Designing a minibinder against CobU

The target is the bifunctional adenosylcobalamin biosynthesis protein CobU.

Target sequence: MGRLVVVTGGARSGKSSFAEKLAKDCNCDVVYIATSIPFDDEMRARIKKHVDQRPSYWKTIEVYKDMDKHLANEKSEHVAFLLDCITIMITNLMLDTPLDWDKASNEEIDGVEAGIKMEMEKLLKAIKDKGTTFILVTNEIGMGIVPENRLSRIFRDIAGRINQMLAKAADEVYLCVSGIPVKIK

Starting binder sequence: MTLKEAQEKFYEVAKEGDSENSKKLAKVTKEGPREGYVLFQHLAFKYDILVEVFKDDDELRPAKKTRENFKKLEKVAKELEKAIKEEEKKNQ

Predicted starting complex, target first:
């Protein structure tokens, strides 16, 4: 049956390398879900080149929203999924709402978080319905340097709560520290 | 620095950028200083997250030209924020 694995850690923790190792160890085709949107055209070209260098048996999907629909369209037999990363997915979902975050009300902020939670609930249901190995990469935001401002504090709090939600749903959770994965669930 | 002066300085730096994000920032800033500043906050936040996530892979970071433009924008954005806050105090 399916296996949900969450891999977390700070910057330079080795979390992506470990998650890729987990995906390779499944000995099946891999669907890589890239949640990043290129910031400029040169970055887009470099990302495409990086994707093209992956093994031919890896397929890349570039998406951060409506994950349930995208997963439903994917034939799931003998396939492992690797999503990198939840942090960027949350960032993109937050910025889909064009708020003035310095002036945003608690109700507006709560609404944004509710939308993000709904998107994560849809993802988790789709993972369960797929019944395959699914690896989610996320970040321990408090372990990195994030500029102190209202938007960053709101993001940090939302990301922390989402990470707890995902870890609660996961079968396994790994914390990567200095290149060493530590199984904590 | 007056709000108009800060707005014009910020606009000129945004206009130096080559990306779609920089062009949009210039356009929005010309229409209004507060709106330009808010858009900059969103872009700067997204930029900071991308740099943090891709800290280990310089090839996946935003382009060098974009990064240099954003560093200049950060400097003039402080002047713009100060000017906006001073103008808002006059309207209290």
């Amino acid at each position: 049956m399916g296996r949900l694995v969450v891999v977390t850690g700070g910057a330079r923790s080795g979390k992506s390398s470990f998650a890729e190792k987990l995906a390779k160890d499944c000995n099946c085709d891999v669907v890589y879900i890239a949640t990043s949107i290129p910031f400029d055209d040169e970055m887009r070209a470099r990302i495409k080149k990086h994707v093209d260098q992956r093994p031919s048996y890896w397929k890349t999907i570039e998406v951060y929203k409506d994950m349930d629909k995208h997963l439903a369209n994917e034939k799931s037999e003998h396939v492992a999924f690797l999503l990198d990363c939840i942090t960027i997915m949350i960032t993109n979902l937050m910025l889909d709402t064009p708020l003035d975050w310095d002036k945003a009300s608690n109700e507006e902020i709560d609404g944004v978080e509710a939308g993000i939670k709904m998107e994560m609930e849809k993802l988790l249901k789709a993972i369960k319905d797929k019944g395959t190995t699914f690896i989610l990469v996320t970040n321990e935001i408090g372990m990195g340097i994030v500029p102190e401002n209202r938007l960053s504090r709101i993001f940090r709090d939302i990301a922390g709560r989402i990470n707890q939600m995902l870890a609660k749903a996961a079968d396994e959770v790994y914390l990567c520290v200095s290149g060493i994965p530590v199984k904590i669930k | 620095m007056t709000l108009k002066e800060a707005q014009e300085k910020f606009y000129e730096v945004a206009k130096e950028g080559d990306s779609e994000n920089s062009k949009k920032l210039a356009k929005v800033t010309k229409e209004g200083p507060r709106e330009g500043y808010v858009l900059f906050q969103h872009l700067a936040f997204k930029y900071d997250i991308l740099v943090e996530v891709f800290k280990d892979d310089d090839e996946l970071r935003p382009a060098k030209k974009t990064r240099e433009n954003f560093k200049k924008l950060e400097k003039v954005a402080k002047e713009l924020e100060k000017a906006i806050k001073e103008e808002e105090k006059k309207n209290q």

All structures here are computed, and the effect of each mutation is likewise predicted rather than measured.

Following D56→A in helix 3, how does the binder compare with the starting design, our current lead?

Prediction: It binds comparably. Alanine gives up a salt bridge to target R12 but still rests against that residue, so the charge pair appears dispensable. The lead keeps D56.

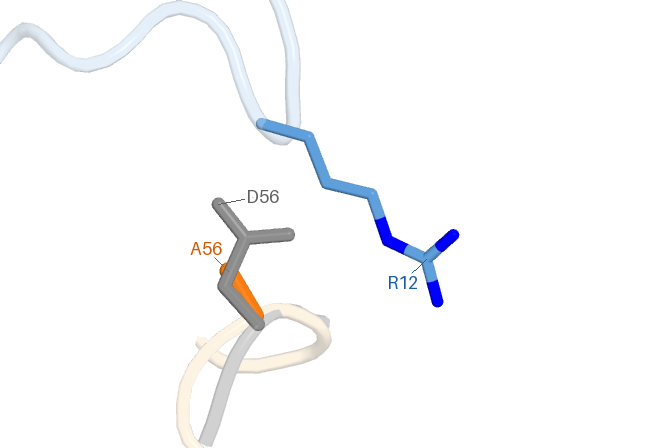
D56→A beside target R12, with the old side chain in gray, the new one in orange and target residues in blue. Only one of the repeated predictions is pictured each time, with dashes for its possible hydrogen bonds; some don't hold up in repeat predictions, and the text doesn't count them.

Could F70→W in helix 4 give the binder a tighter hold?

Prediction: No, the hold stays similar. Tryptophan lies against target F39 just as phenylalanine does, and the larger ring system finds no additional partner. F70 stays.

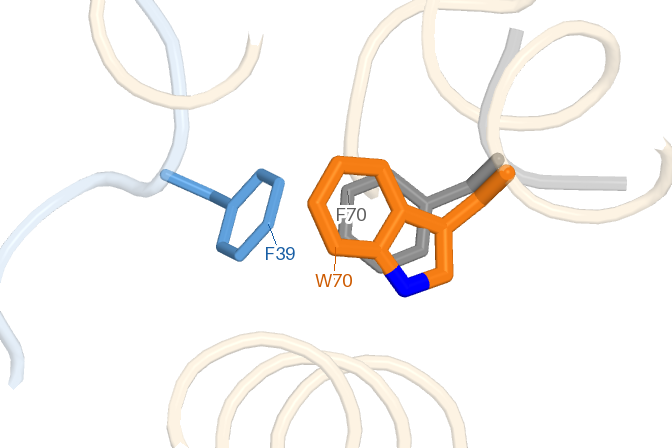
F70→W beside target F39.

Does F45→N in helix 3 make the binder bind better?

Prediction: No, binding stays about the same. Phenylalanine touches target T91, L95, L151 and F155, while asparagine keeps only the leucines. The pose shifts, bringing binder I49 against target L95 and L151, and binder V53 against target F155, while polar links to target D100 and D102 break. Neighboring side chains may be covering for the missing ring. The lead keeps F45.

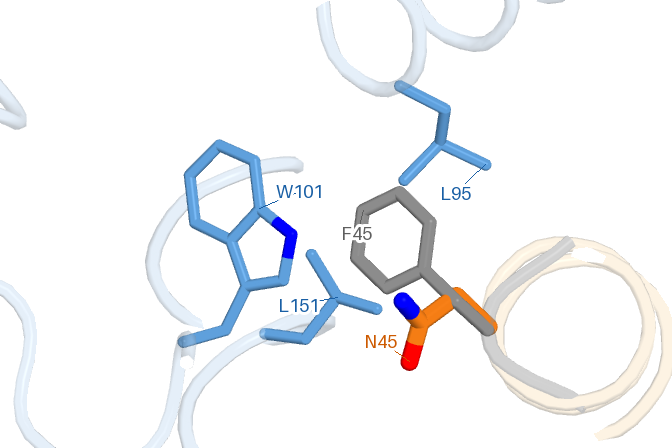
F45→N with target L95, W101 and L151, the old binder laid onto the new pose.

Is L43→Y in helix 3 a gain, a loss or a wash?

Prediction: A wash. Either side chain only grazes target F39, and binder N21 loses its hydrogen bond to that residue's backbone. The mutation is set aside.

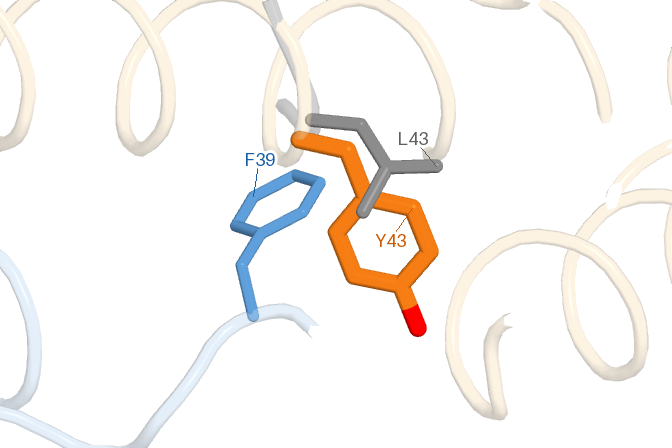
L43→Y near target F39.

Following N21→A in helix 2, how does binding compare with the current lead?

Prediction: It is comparable. The hydrogen bond to the backbone of target F39 gives way to a nonpolar contact with the same residue, perhaps an even trade. N21 stays.

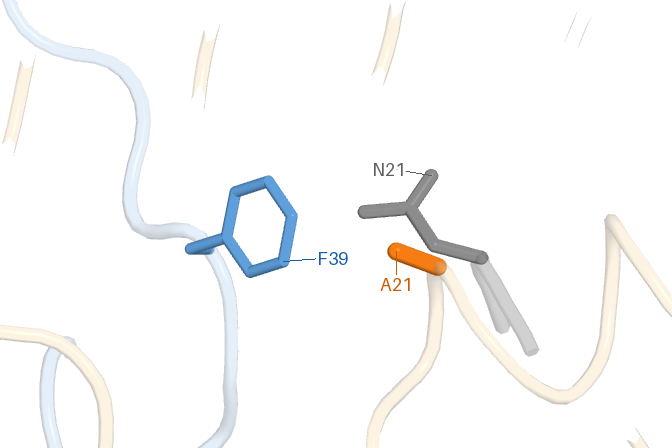
N21→A next to target F39.

Could K46→I in helix 3 tighten the hold?

Prediction: No, the hold is looser. Lysine lies against target F39, but the isoleucine variant cannot be placed reliably, so its contacts offer no explanation. The mutation is dropped.

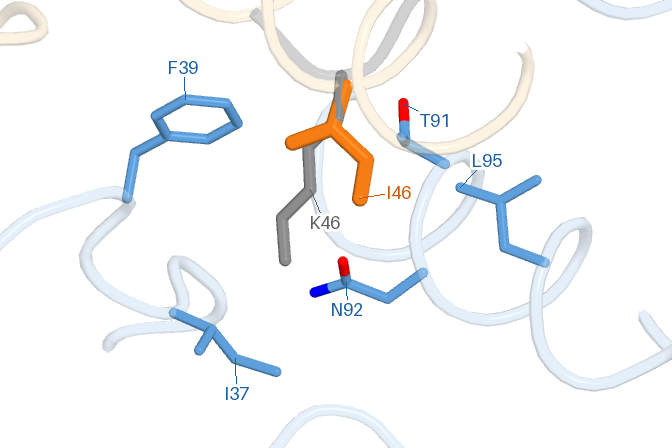
K46→I with target I37, F39, T91, N92 and L95.

Does K46→R, at the same position, improve binding?

Prediction: Yes, binding goes up. Arginine keeps the contact with target F39 and also reaches target L95. Its length and flat guanidinium group probably help it span these hydrophobic side chains while keeping a polar tip. This variant becomes the current lead.

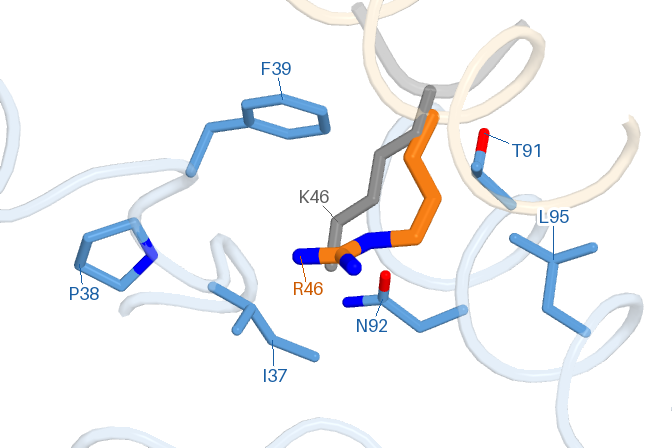
K46→R with target I37, P38, F39, T91, N92 and L95.

What about Q41→K in helix 3: gain, loss or wash?

Prediction: Wash. A hydrogen bond to target D102 is replaced by salt bridges to target D100 and D102. Lysine suits this acidic loop, but the cost of drawing charges away from water may cancel the attraction. The lead keeps Q41.

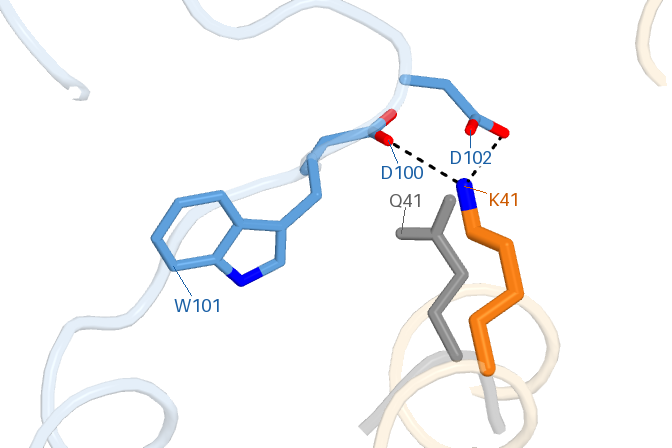
Q41→K beside target D100, W101 and D102.

Following L60→F, in the loop after helix 3, how does the binder compare with the current lead?

Prediction: It binds comparably. Leucine meets target I47 and H50, whereas phenylalanine meets target M43 and I47. Nearby contacts are both made and broken, which suggests a rearrangement with little net benefit. L60 stays.

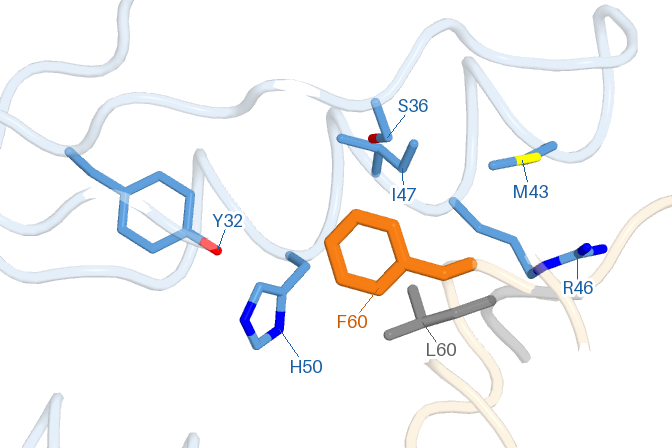
L60→F with target Y32, S36, M43, R46, I47 and H50.

Could R46→L in the binder's helix 3 give a tighter hold?

Prediction: No, a looser one. Leucine still touches target F39 but no longer reaches L95, and binder F54 and P62 both leave target M43. Together with the isoleucine step, this suggests that the position favors a long, positively charged side chain over a shorter hydrophobic one. The lead keeps its arginine.

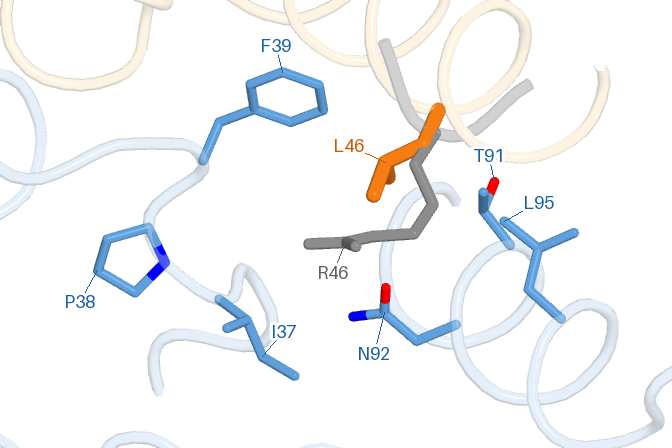
Binder R46→L with target I37, P38, F39, T91, N92 and L95.

Does the loop mutation L60→G make the binder bind better?

Prediction: No, binding stays about the same. Glycine gives up the contacts with target I47 and H50 and only skims target M43 and R46. Binder F54 and P62 lose some packing too, while binder D56 gains a hydrogen bond to the backbone of target S13. With both phenylalanine and glycine tolerated, size seems to matter little here. L60 stays.

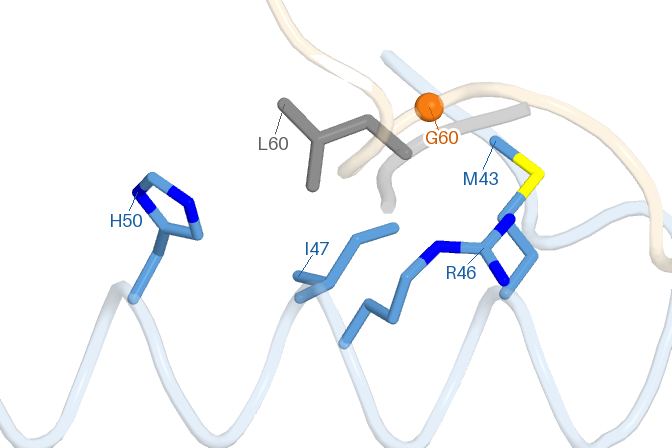
L60→G near target M43, R46, I47 and H50.

Is H42→F in helix 3 a gain, a loss or a wash?

Prediction: A loss. Histidine sits against target L95 and P98 and hydrogen bonds to the backbone of target L99. Phenylalanine finds hydrophobic partners in target M94, L95, W101 and L151, but cannot make that bond. Binder F45 also parts from target L95, and binder R46 from target F39. The missing bond and disturbed neighbors probably outweigh the new packing. H42 is retained.

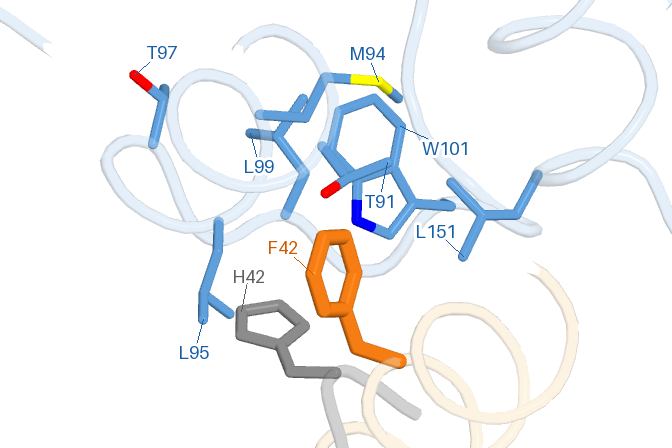
H42→F among target T91, M94, L95, T97, L99, W101 and L151.

Following Y47→L in helix 3, how does the binder compare with the current lead?

Prediction: It binds better. Both side chains touch target F39, but with leucine present, binder N21 and L43 also settle against it, although binder F45 loses target L95. The smaller side chain may let its neighbors close around the target's ring. Y47→L joins K46→R in the current lead.

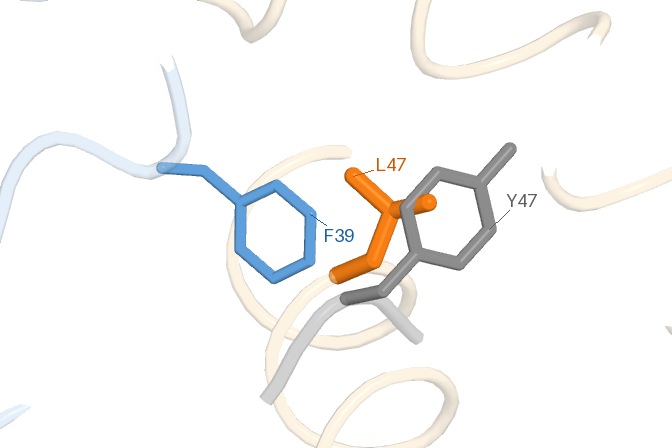
Y47→L beside target F39.

Could V53→S in helix 3 strengthen the hold?

Prediction: No, the hold stays similar. Valine contacts target C85 and I88, and the smaller, polar serine keeps only I88. Binder I49 now reaches target I88 as well, which may compensate. V53 stays.

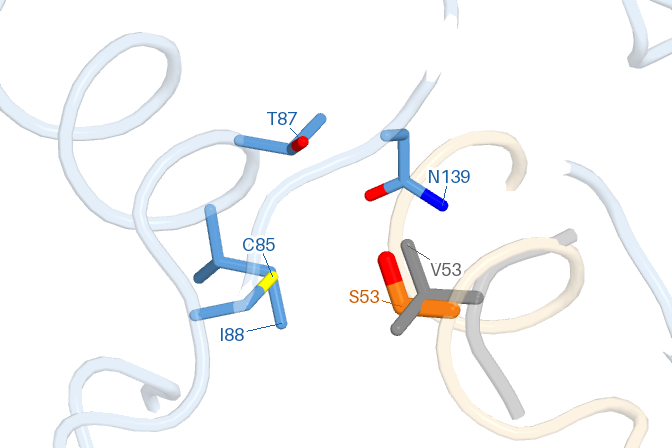
V53→S with target C85, T87, I88 and N139.

Does D57→K, in the loop just past helix 3, improve binding?

Prediction: Yes, binding goes up. Aspartate has no consistent partner on the target, whereas lysine forms salt bridges with target E20 and D84 and a hydrogen bond with target Y32. Bringing a positive charge to this acidic site appears to outweigh both the nearby positive charge of target R54 and the lost packing between binder D56 and target R12. The current lead takes on D57→K.

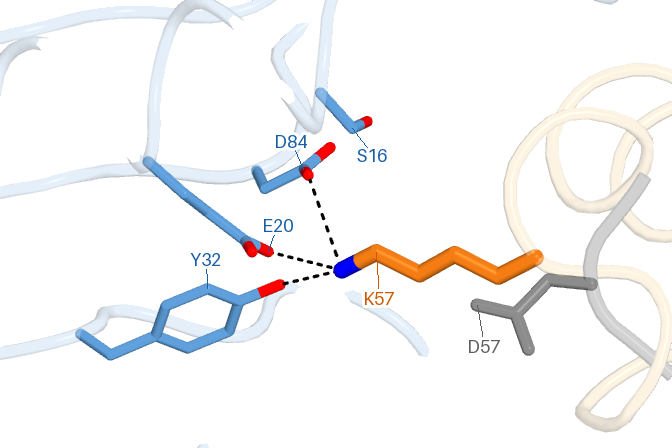
D57→K with target S16, E20, Y32 and D84.

How does L50→V in helix 3 come out: gain, loss or wash?

Prediction: Loss. Leucine spans target F39, M43 and I88, while valine reaches only M43. Binder L43 also comes away from target F39. Valine is one carbon smaller and probably leaves this hydrophobic patch underfilled. The lead keeps L50.

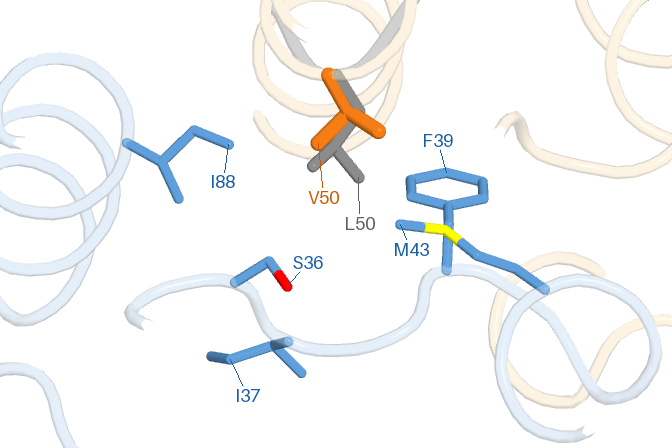
L50→V among target S36, I37, F39, M43 and I88.

Following F70→M in helix 4, how does binding compare with the current lead?

Prediction: It is worse. Phenylalanine rests on target F39, but methionine finds no lasting partner. Packing is also lost between binder N21 and target F39, and between binder I49 and target T91. Since tryptophan is tolerated in an earlier step, a rigid aromatic ring seems to be what serves here. F70 stays.

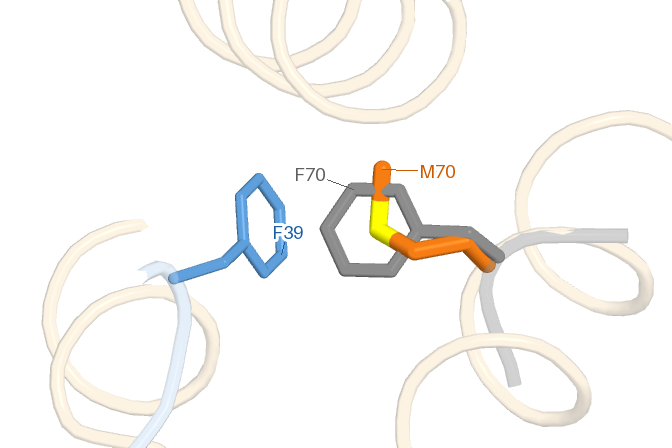
F70→M beside target F39.

Could the loop mutation E59→S give the binder a tighter hold?

Prediction: No, the hold stays similar. The glutamate's backbone hydrogen bonds to target R46, which serine only brushes, and binder F54 loses touch with target I88. Neither contact appears essential, and the lead keeps E59.

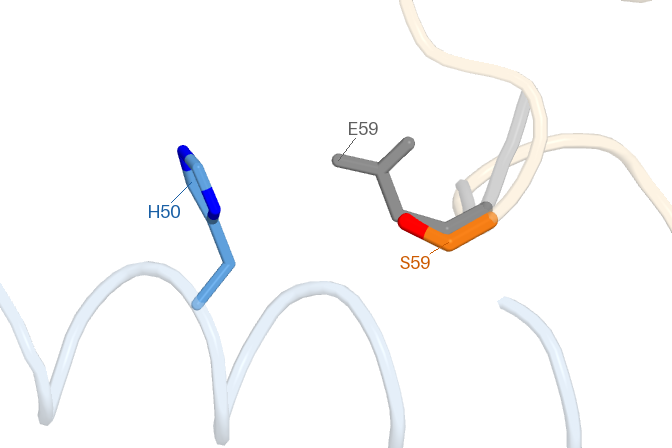
E59→S near target H50.

The best design of the series carries K46→R/Y47→L/D57→K. It is predicted to bind far better than the starting design, and its interface is modelled with confidence.

Final binder sequence: MTLKEAQEKFYEVAKEGDSENSKKLAKVTKEGPREGYVLFQHLAFRLDILVEVFKDKDELRPAKKTRENFKKLEKVAKELEKAIKEEEKKNQ

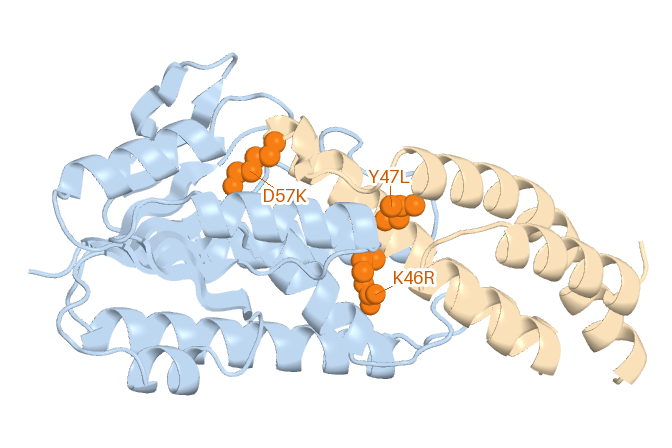
The whole final complex, with the target in pale blue, the binder in pale orange and the side chains of K46→R/Y47→L/D57→K as orange spheres.

What, then, does CobU want from a binder? The predictions favor a close fit around target F39, built mainly from the binder's helix 3 with support from helix 4. That means arginine at binder position 46 to span target F39 and L95, leucine over tyrosine at 47, leucine at 50 to reach target F39, M43 and I88 together, and an aromatic ring at 70.

Beyond that cluster, they favor specific polar partners: histidine at binder position 42, bonded to the backbone of target L99, and lysine at 57, paired with target E20 and D84. A salt bridge alone does not assure a predicted gain, since adding them at binder position 41 or removing one at 56 changes little. Binder positions 21, 43, 45, 53, 59 and 60 also tolerate the substitutions tried, each on its own.

The changes to avoid, by these predictions, are isoleucine or leucine at binder position 46, phenylalanine at 42, the shorter valine at 50 and the flexible methionine at 70. Hydrophobic character alone is not enough at these sites, which appear to need a particular reach, shape or hydrogen bond.